The target is a THIF-type NAD/FAD binding fold domain-containing protein from Opisthokonta.

Target sequence: MKRMQSSNVLVSGLRGLGVEIAKNVILGGVKSVTLHDQGQAEWRDLSSQFYLREEDLGKNRAEVSQTRLAELNSYVPVVAYTEALTDDYLTPFQVGYKLHYPSTPIPG

Starting nanobody, numbered sequentially like the target: QVQLVESGGGSVQAGGSLRLSCAASGQTGEILKMGWFRQAPGKEREGVAALLLTDGSTYYADSVKGRFTVSLDNAKNTVYLQMNSLKPEDTALYYCAALVLHKLGGNSYELKRYWGQGTQVTVSA

The two are predicted to dock like this:
């Protein structure tokens, strides 16, 4: 099994589940974590994410999460990335968590 | 801060070759990846080729595999795109891109992508 300390981890989609994954891998002592999100914190995020505060509304979710998550383990680099992902930018990461938060499943 | 300057574009007949260059300057962080994108009229910008500086890995769009080669001159922070067996459908504005890691303080970092101005490649039938 690959040791967590040697993994560069990508977490894309920093809503409730993404933040919990990032917290767990950071506390587990991974080599680094990259937090990716193109979206802004919204009112509905406040009710589902205990790291998020009213003052964060309108700010990029990855940047806001970086502020809180970087404090959990000073030995783990926490990287914020707010631009579009392309498949060619996933290569530096050994483990990737790309999360999608759809509102409704698409028929067919 | 990071500036990318492309050169080498131009017009060529189908089957011909061109070599694009992209020099990076003004670096205040660590370049992790450099590569090329292109945008043809009426199309979205697409990735063409990239090189990961950490281990030398290269990546190519299926449409250019076997015809294009990306390479790096580490000493000059310059990436090259050798384009052989050019086709009219390769006509596009070609952009250099770099993915750069910036330290923000403590254990916090920012990853940013930088773009050049683009260089035109036109391939005649």

All structures and outcomes here come from computed predictions, with no affinity measured.

## Candidate 1

Tyr59Gly + Leu99Lys + Lys112Asn is a much poorer predicted binder than the starting nanobody, which remains the working design. Originally, CDR2's Tyr59 has no stable contact, while CDR3's Leu99 and Lys112 only graze target Tyr81 and Glu83. The candidate cannot be placed reliably on the target, so contacts offer no explanation.

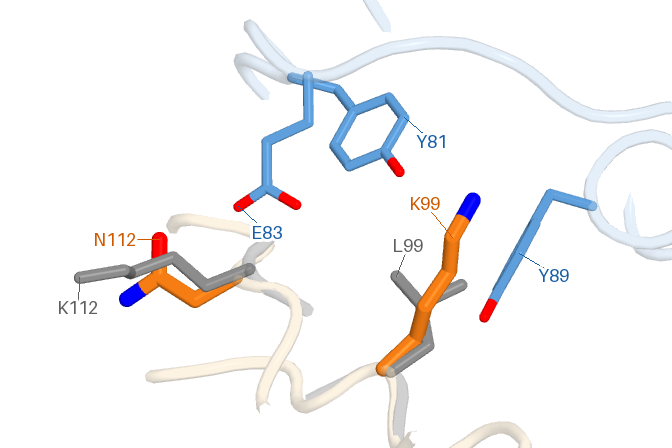
Leu99Lys + Lys112Asn laid onto the earlier pose near target Tyr81, Glu83 and Tyr89, with old side chains gray, new ones orange and target residues blue. Each close-up shows one of several predicted models, with close polar atoms joined by dashes; only those that persist from model to model count as bonds in the text.

## Candidate 2

Ser108Arg + Glu110Lys is a better predicted binder and becomes the working design. In CDR3, Arg108 keeps serine's packing against target Gln66 and also reaches Ala70. Glu110 hardly met the target, whereas Lys110 forms a salt bridge with its Glu63. Longer reach and complementary charge may both help along this helix.

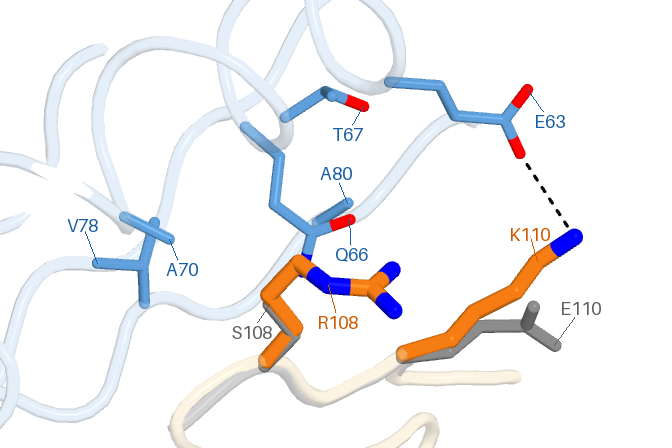
Ser108Arg + Glu110Lys beside target Glu63, Gln66 and Ala70.

## Candidate 3

Gly35Asp + Leu111Asn gives a poorer predicted binder and is dropped. Asp35 brings a negative CDR1 charge near target Asp88, probably causing repulsion. Asn111 keeps leucine's contacts and adds a hydrogen bond to target Tyr89, while binder Arg113 trades its salt bridge with target Glu83 for one with Asp88.

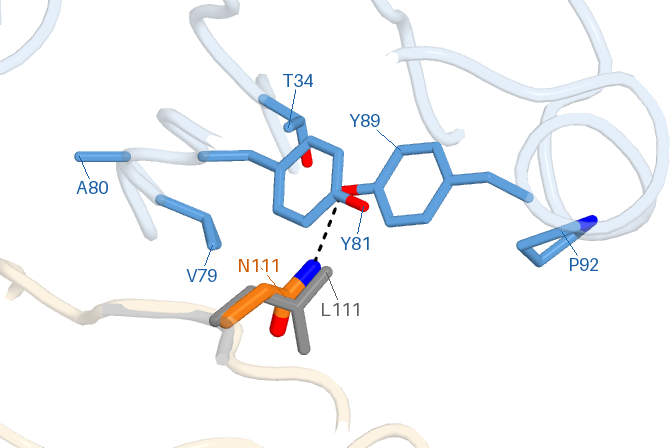
Leu111Asn among target Val79, Ala80, Tyr81 and Tyr89.

## Candidate 4

With Lys33Asp + Gly35Leu, the nanobody is a poorer predicted binder, so the working design stays. Asp33 loses lysine's faint contacts with target residues 88–91, and Leu35 only brushes Asp88. The pose moves, and binder Arg113 loses its bonds to target Glu83's side chain and Ala84's backbone.

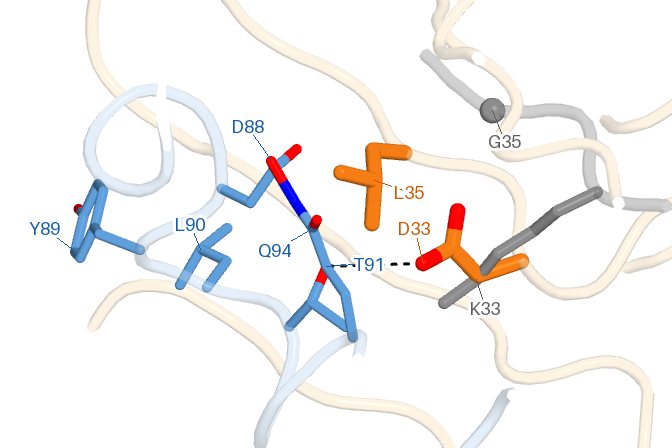
Lys33Asp + Gly35Leu near target Asp88, Tyr89, Leu90 and Thr91.

## Candidate 5

Ala50Met + Leu104His + Arg108Tyr is set aside as a much poorer predicted binder. Tyr108 hydrogen-bonds to target Gln66 and packs against Thr67, but both it and binder Asn107 lose their packing on target Ala70. Met50 and His104 scarcely engage the target. These modest changes do not clearly explain so large a decline.

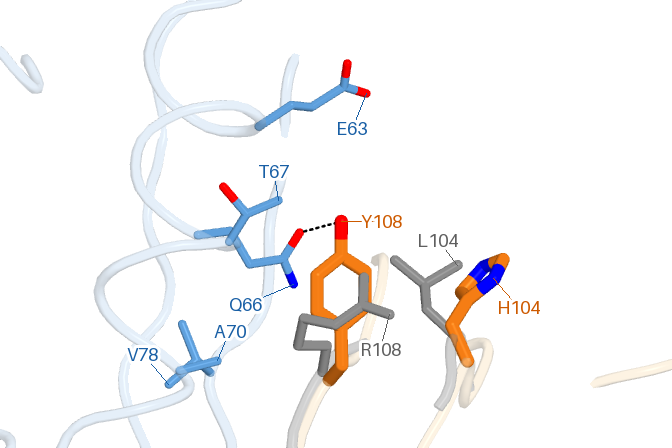
Arg108Tyr + Leu104His near target Gln66, Thr67 and Ala70.

## Candidate 6

Tyr109Arg + Lys110Arg yields a poorer predicted binder and is discarded. Arg109 loses tyrosine's packing against target Pro77 and its backbone bond to Val78. Arg110 keeps the positive charge but not the salt bridge to target Glu63, suggesting that side-chain geometry matters too.

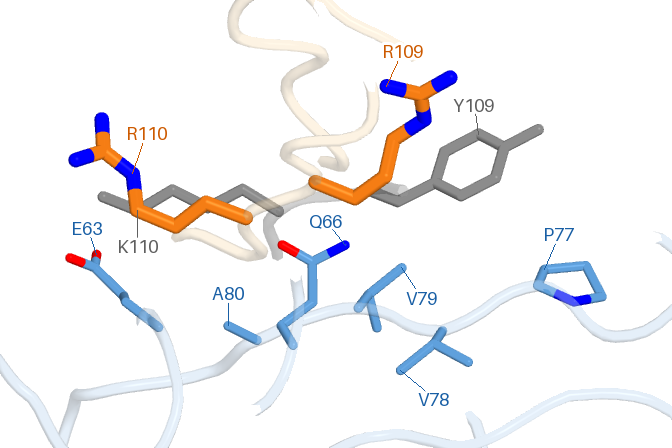
Tyr109Arg + Lys110Arg beside target Glu63, Pro77, Val78 and Val79.

## Candidate 7

Arg108Val + Leu111Val is a poorer predicted binder than the working design, which stands. The short Val108 touches target Gln66 but no longer Ala70, a plausible cost. Val111 preserves leucine's contacts with target Ala80 and Tyr81 and adds Val79, without a net benefit.

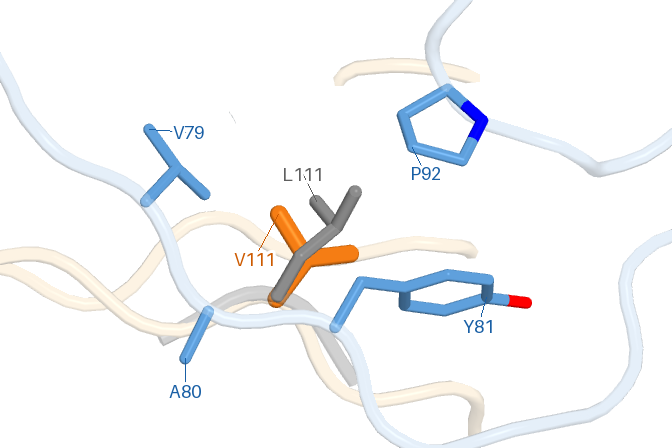
Leu111Val beside target Val79, Ala80 and Tyr81.

## Candidate 8

Lys33Ser + Ser57Thr + Lys103Arg is a comparable predicted binder and is not adopted. Ser33 exchanges one set of glancing contacts for another, and Thr57 and Arg103 contribute little or no contact. Binder Arg113 again loses its salt bridge to target Glu83, so that loss alone need not mean a decline.

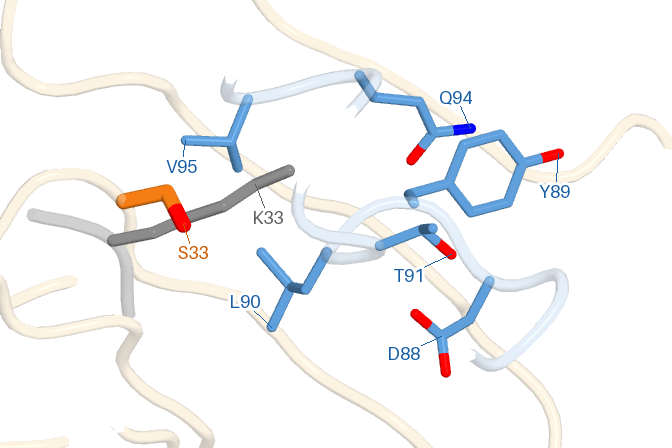
Lys33Ser near target Leu90 and Val95.

## Candidate 9

Tyr109Val + Leu111Ile makes a much poorer predicted binder and is dropped. Val109 keeps its backbone hydrogen bonds but loses tyrosine's packing against target Pro77. Ile111 adds contacts with target Val79 and Pro92, yet the pose shifts and binder Leu101 leaves Val79. The aromatic ring may help seat CDR3.

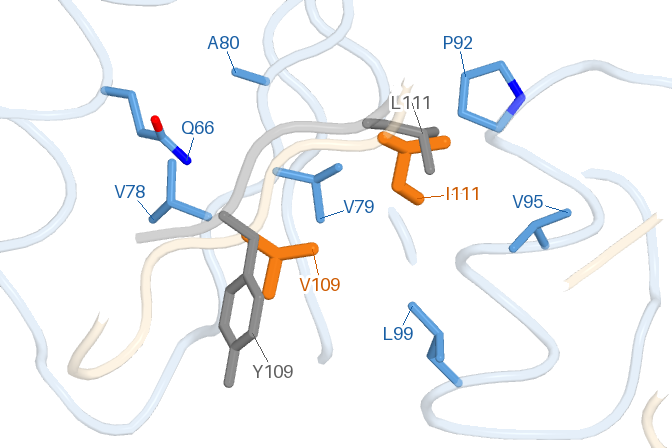
Tyr109Val + Leu111Ile near target Val78, Val79, Ala80 and Pro92.

## Candidate 10

Leu99Met + Leu111Ile, also a poorer predicted binder, leaves the working design in place. Both replacements preserve packing against target Tyr81, and Ile111 adds Val79. Binder Arg113 loses a hydrogen bond to target Ala84's backbone, but Candidate 8 tolerates that, so the cause is unclear.

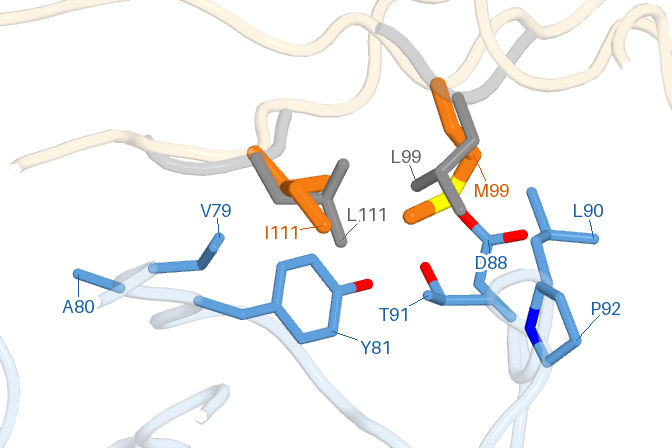
Leu111Ile + Leu99Met around target Val79, Ala80 and Tyr81.

## Candidate 11

Lys110Phe + Leu111Ser + Lys112Asp produces a poorer predicted binder and is not kept. Phe110 gives up the salt bridge to target Glu63 for packing against Ala80. The small Ser111 loses target Tyr81, and Asp112 puts negative charge beside target Glu83. Any of these could contribute.

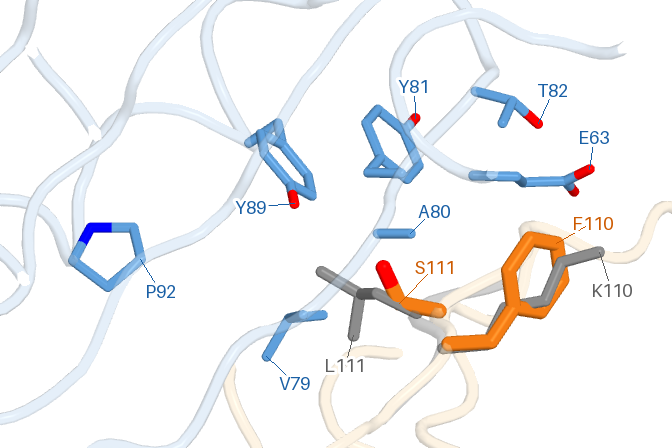
Leu111Ser + Lys110Phe near target Glu63, Ala80 and Tyr81.

## Candidate 12

Tyr109Ile + Leu111Phe is a much poorer predicted binder, and the working design holds. Phe111 extends leucine's packing to target Val79, Pro92 and Tyr101, while binder Leu101 loses Val79. Ile109, like arginine and valine before it, misses target Pro77, strengthening the inference that tyrosine's ring suits this surface.

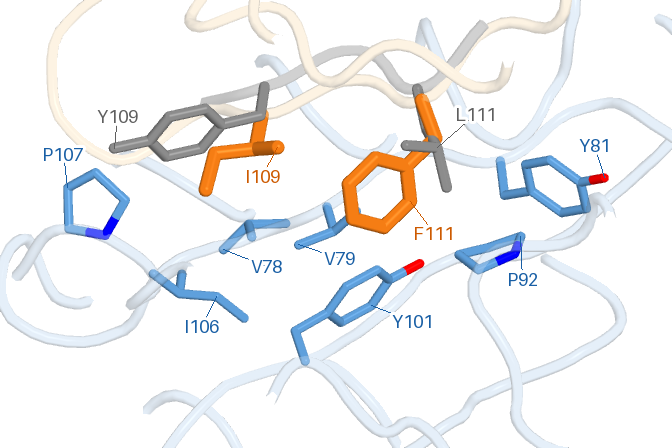
Tyr109Ile + Leu111Phe near target Val79, Tyr81, Pro92 and Tyr101.

## Candidate 13

Leu99Tyr + Asn107Leu is discarded as a poorer predicted binder. Asn107's amide hydrogen-bonds to the target backbone at Ala70, Asn73 and Val76. Leucine packs against target Ser74 and Pro77 but cannot supply those bonds, a likely cost. Tyr99 also loosens the contact with target Tyr81.

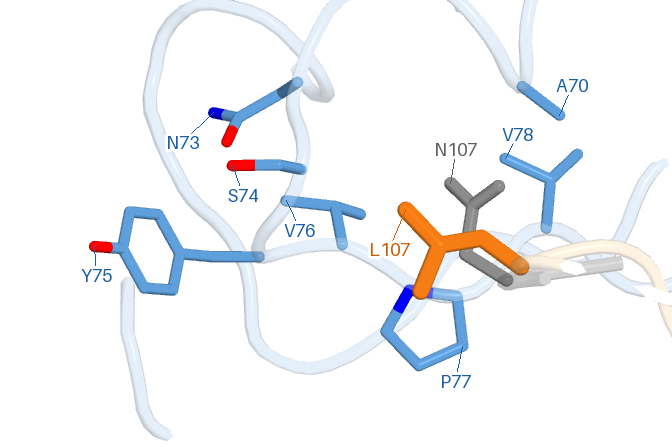
Asn107Leu beside target Ala70, Asn73, Ser74, Val76 and Pro77.

## Candidate 14

Lys33Ala + Leu52Ile + Arg113Lys is a better predicted binder, and all three replacements enter the working design. Lys113 swaps arginine's salt bridges with target Glu83 and Asp87 for one with Asp88, and both packs against Leu90 and bonds to its backbone. CDR2's Ile52 gains packing against target Gln94. Ala33 makes only light contact, but its small size may let binder Leu32 and Leu99 reach target Val95 and Thr91. Their individual contributions cannot be separated.

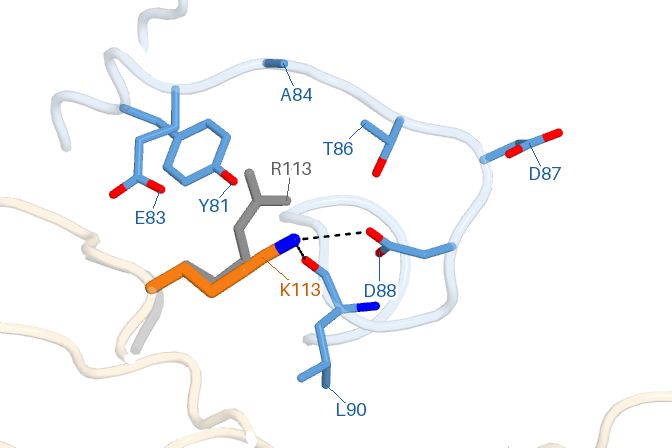
Arg113Lys among target Glu83, Asp87, Asp88 and Leu90.

## Candidate 15

Ile52Arg + Thr54Ser gives a better predicted binder and is carried forward. Where isoleucine only packed against target Gln94, Arg52 hydrogen-bonds to Gln94 and Tyr89 and packs against Tyr89 and Tyr97. Its long chain and polar tip plausibly suit this aromatic, polar patch. Ser54 grazes target Tyr97, and binder Tyr60 loses a backbone bond to target Tyr89.

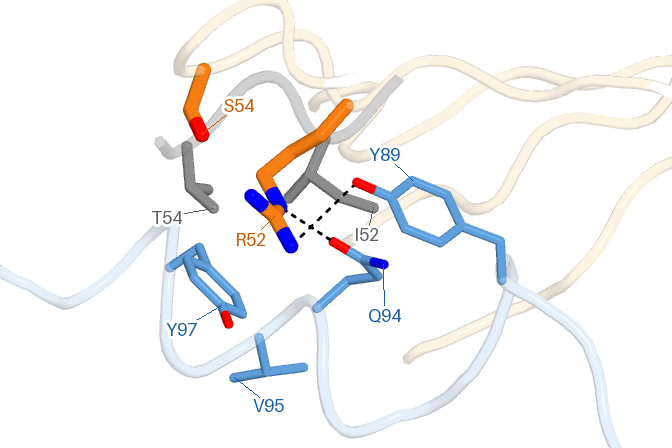
Ile52Arg + Thr54Ser near target Tyr89, Gln94 and Tyr97.

## Candidate 16

Leu101Phe + Leu111Met is a much poorer predicted binder and is not adopted. Phe101 packs against target Val79 as leucine did. Met111 keeps target Ala80, Tyr81 and Pro92 but exchanges Val95 for Val79. That small difference hardly accounts for the size of the decline.

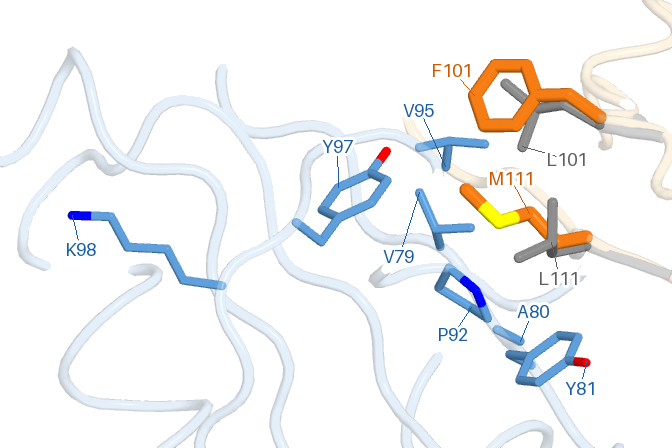
Leu111Met + Leu101Phe near target Val79, Tyr81, Pro92 and Val95.

## The final design

Candidate 15 is the best overall, a much better predicted binder than the start, with a confidently modelled interface. It carries Lys33Ala + Leu52Arg + Thr54Ser + Ser108Arg + Glu110Lys + Arg113Lys.

Final sequence: QVQLVESGGGSVQAGGSLRLSCAASGQTGEILAMGWFRQAPGKEREGVAALRLSDGSTYYADSVKGRFTVSLDNAKNTVYLQMNSLKPEDTALYYCAALVLHKLGGNRYKLKKYWGQGTQVTVSA

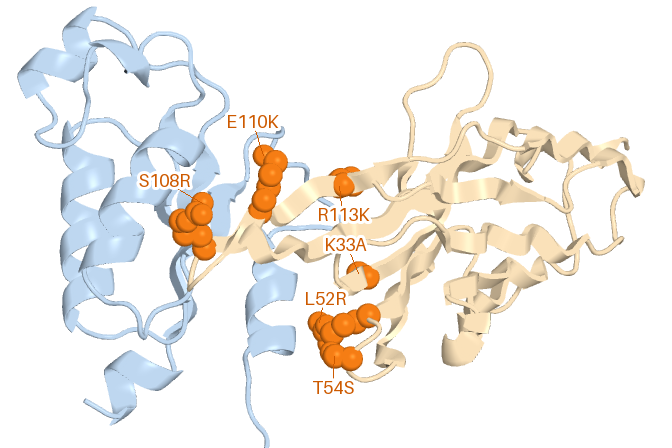
The final complex, with the target pale blue, the binder pale orange and side chains that differ from the start as orange spheres.

The predictions favor a CDR3 whose backbone pairs with target Val78 and Ala80. Along it, they favor Asn107 for hydrogen bonds to the target backbone, Tyr109 against target Pro77 and Val79, and leucines at binder positions 99, 101 and 111. Every candidate replacing Leu111 fares worse, though always alongside other replacements.

Long, positive side chains suit the flanks: Arg108 across target Gln66 and Ala70, Lys110 opposite Glu63, and Lys113 opposite Asp88. At the patch spanning target Tyr89 to Tyr97, the predictions favor Arg52 and accommodate a small Ala33.

They argue against acidic residues near target Glu83 or Asp88, giving up Asn107's amide or Tyr109's ring, and adding contacts at the expense of those that already seat CDR3.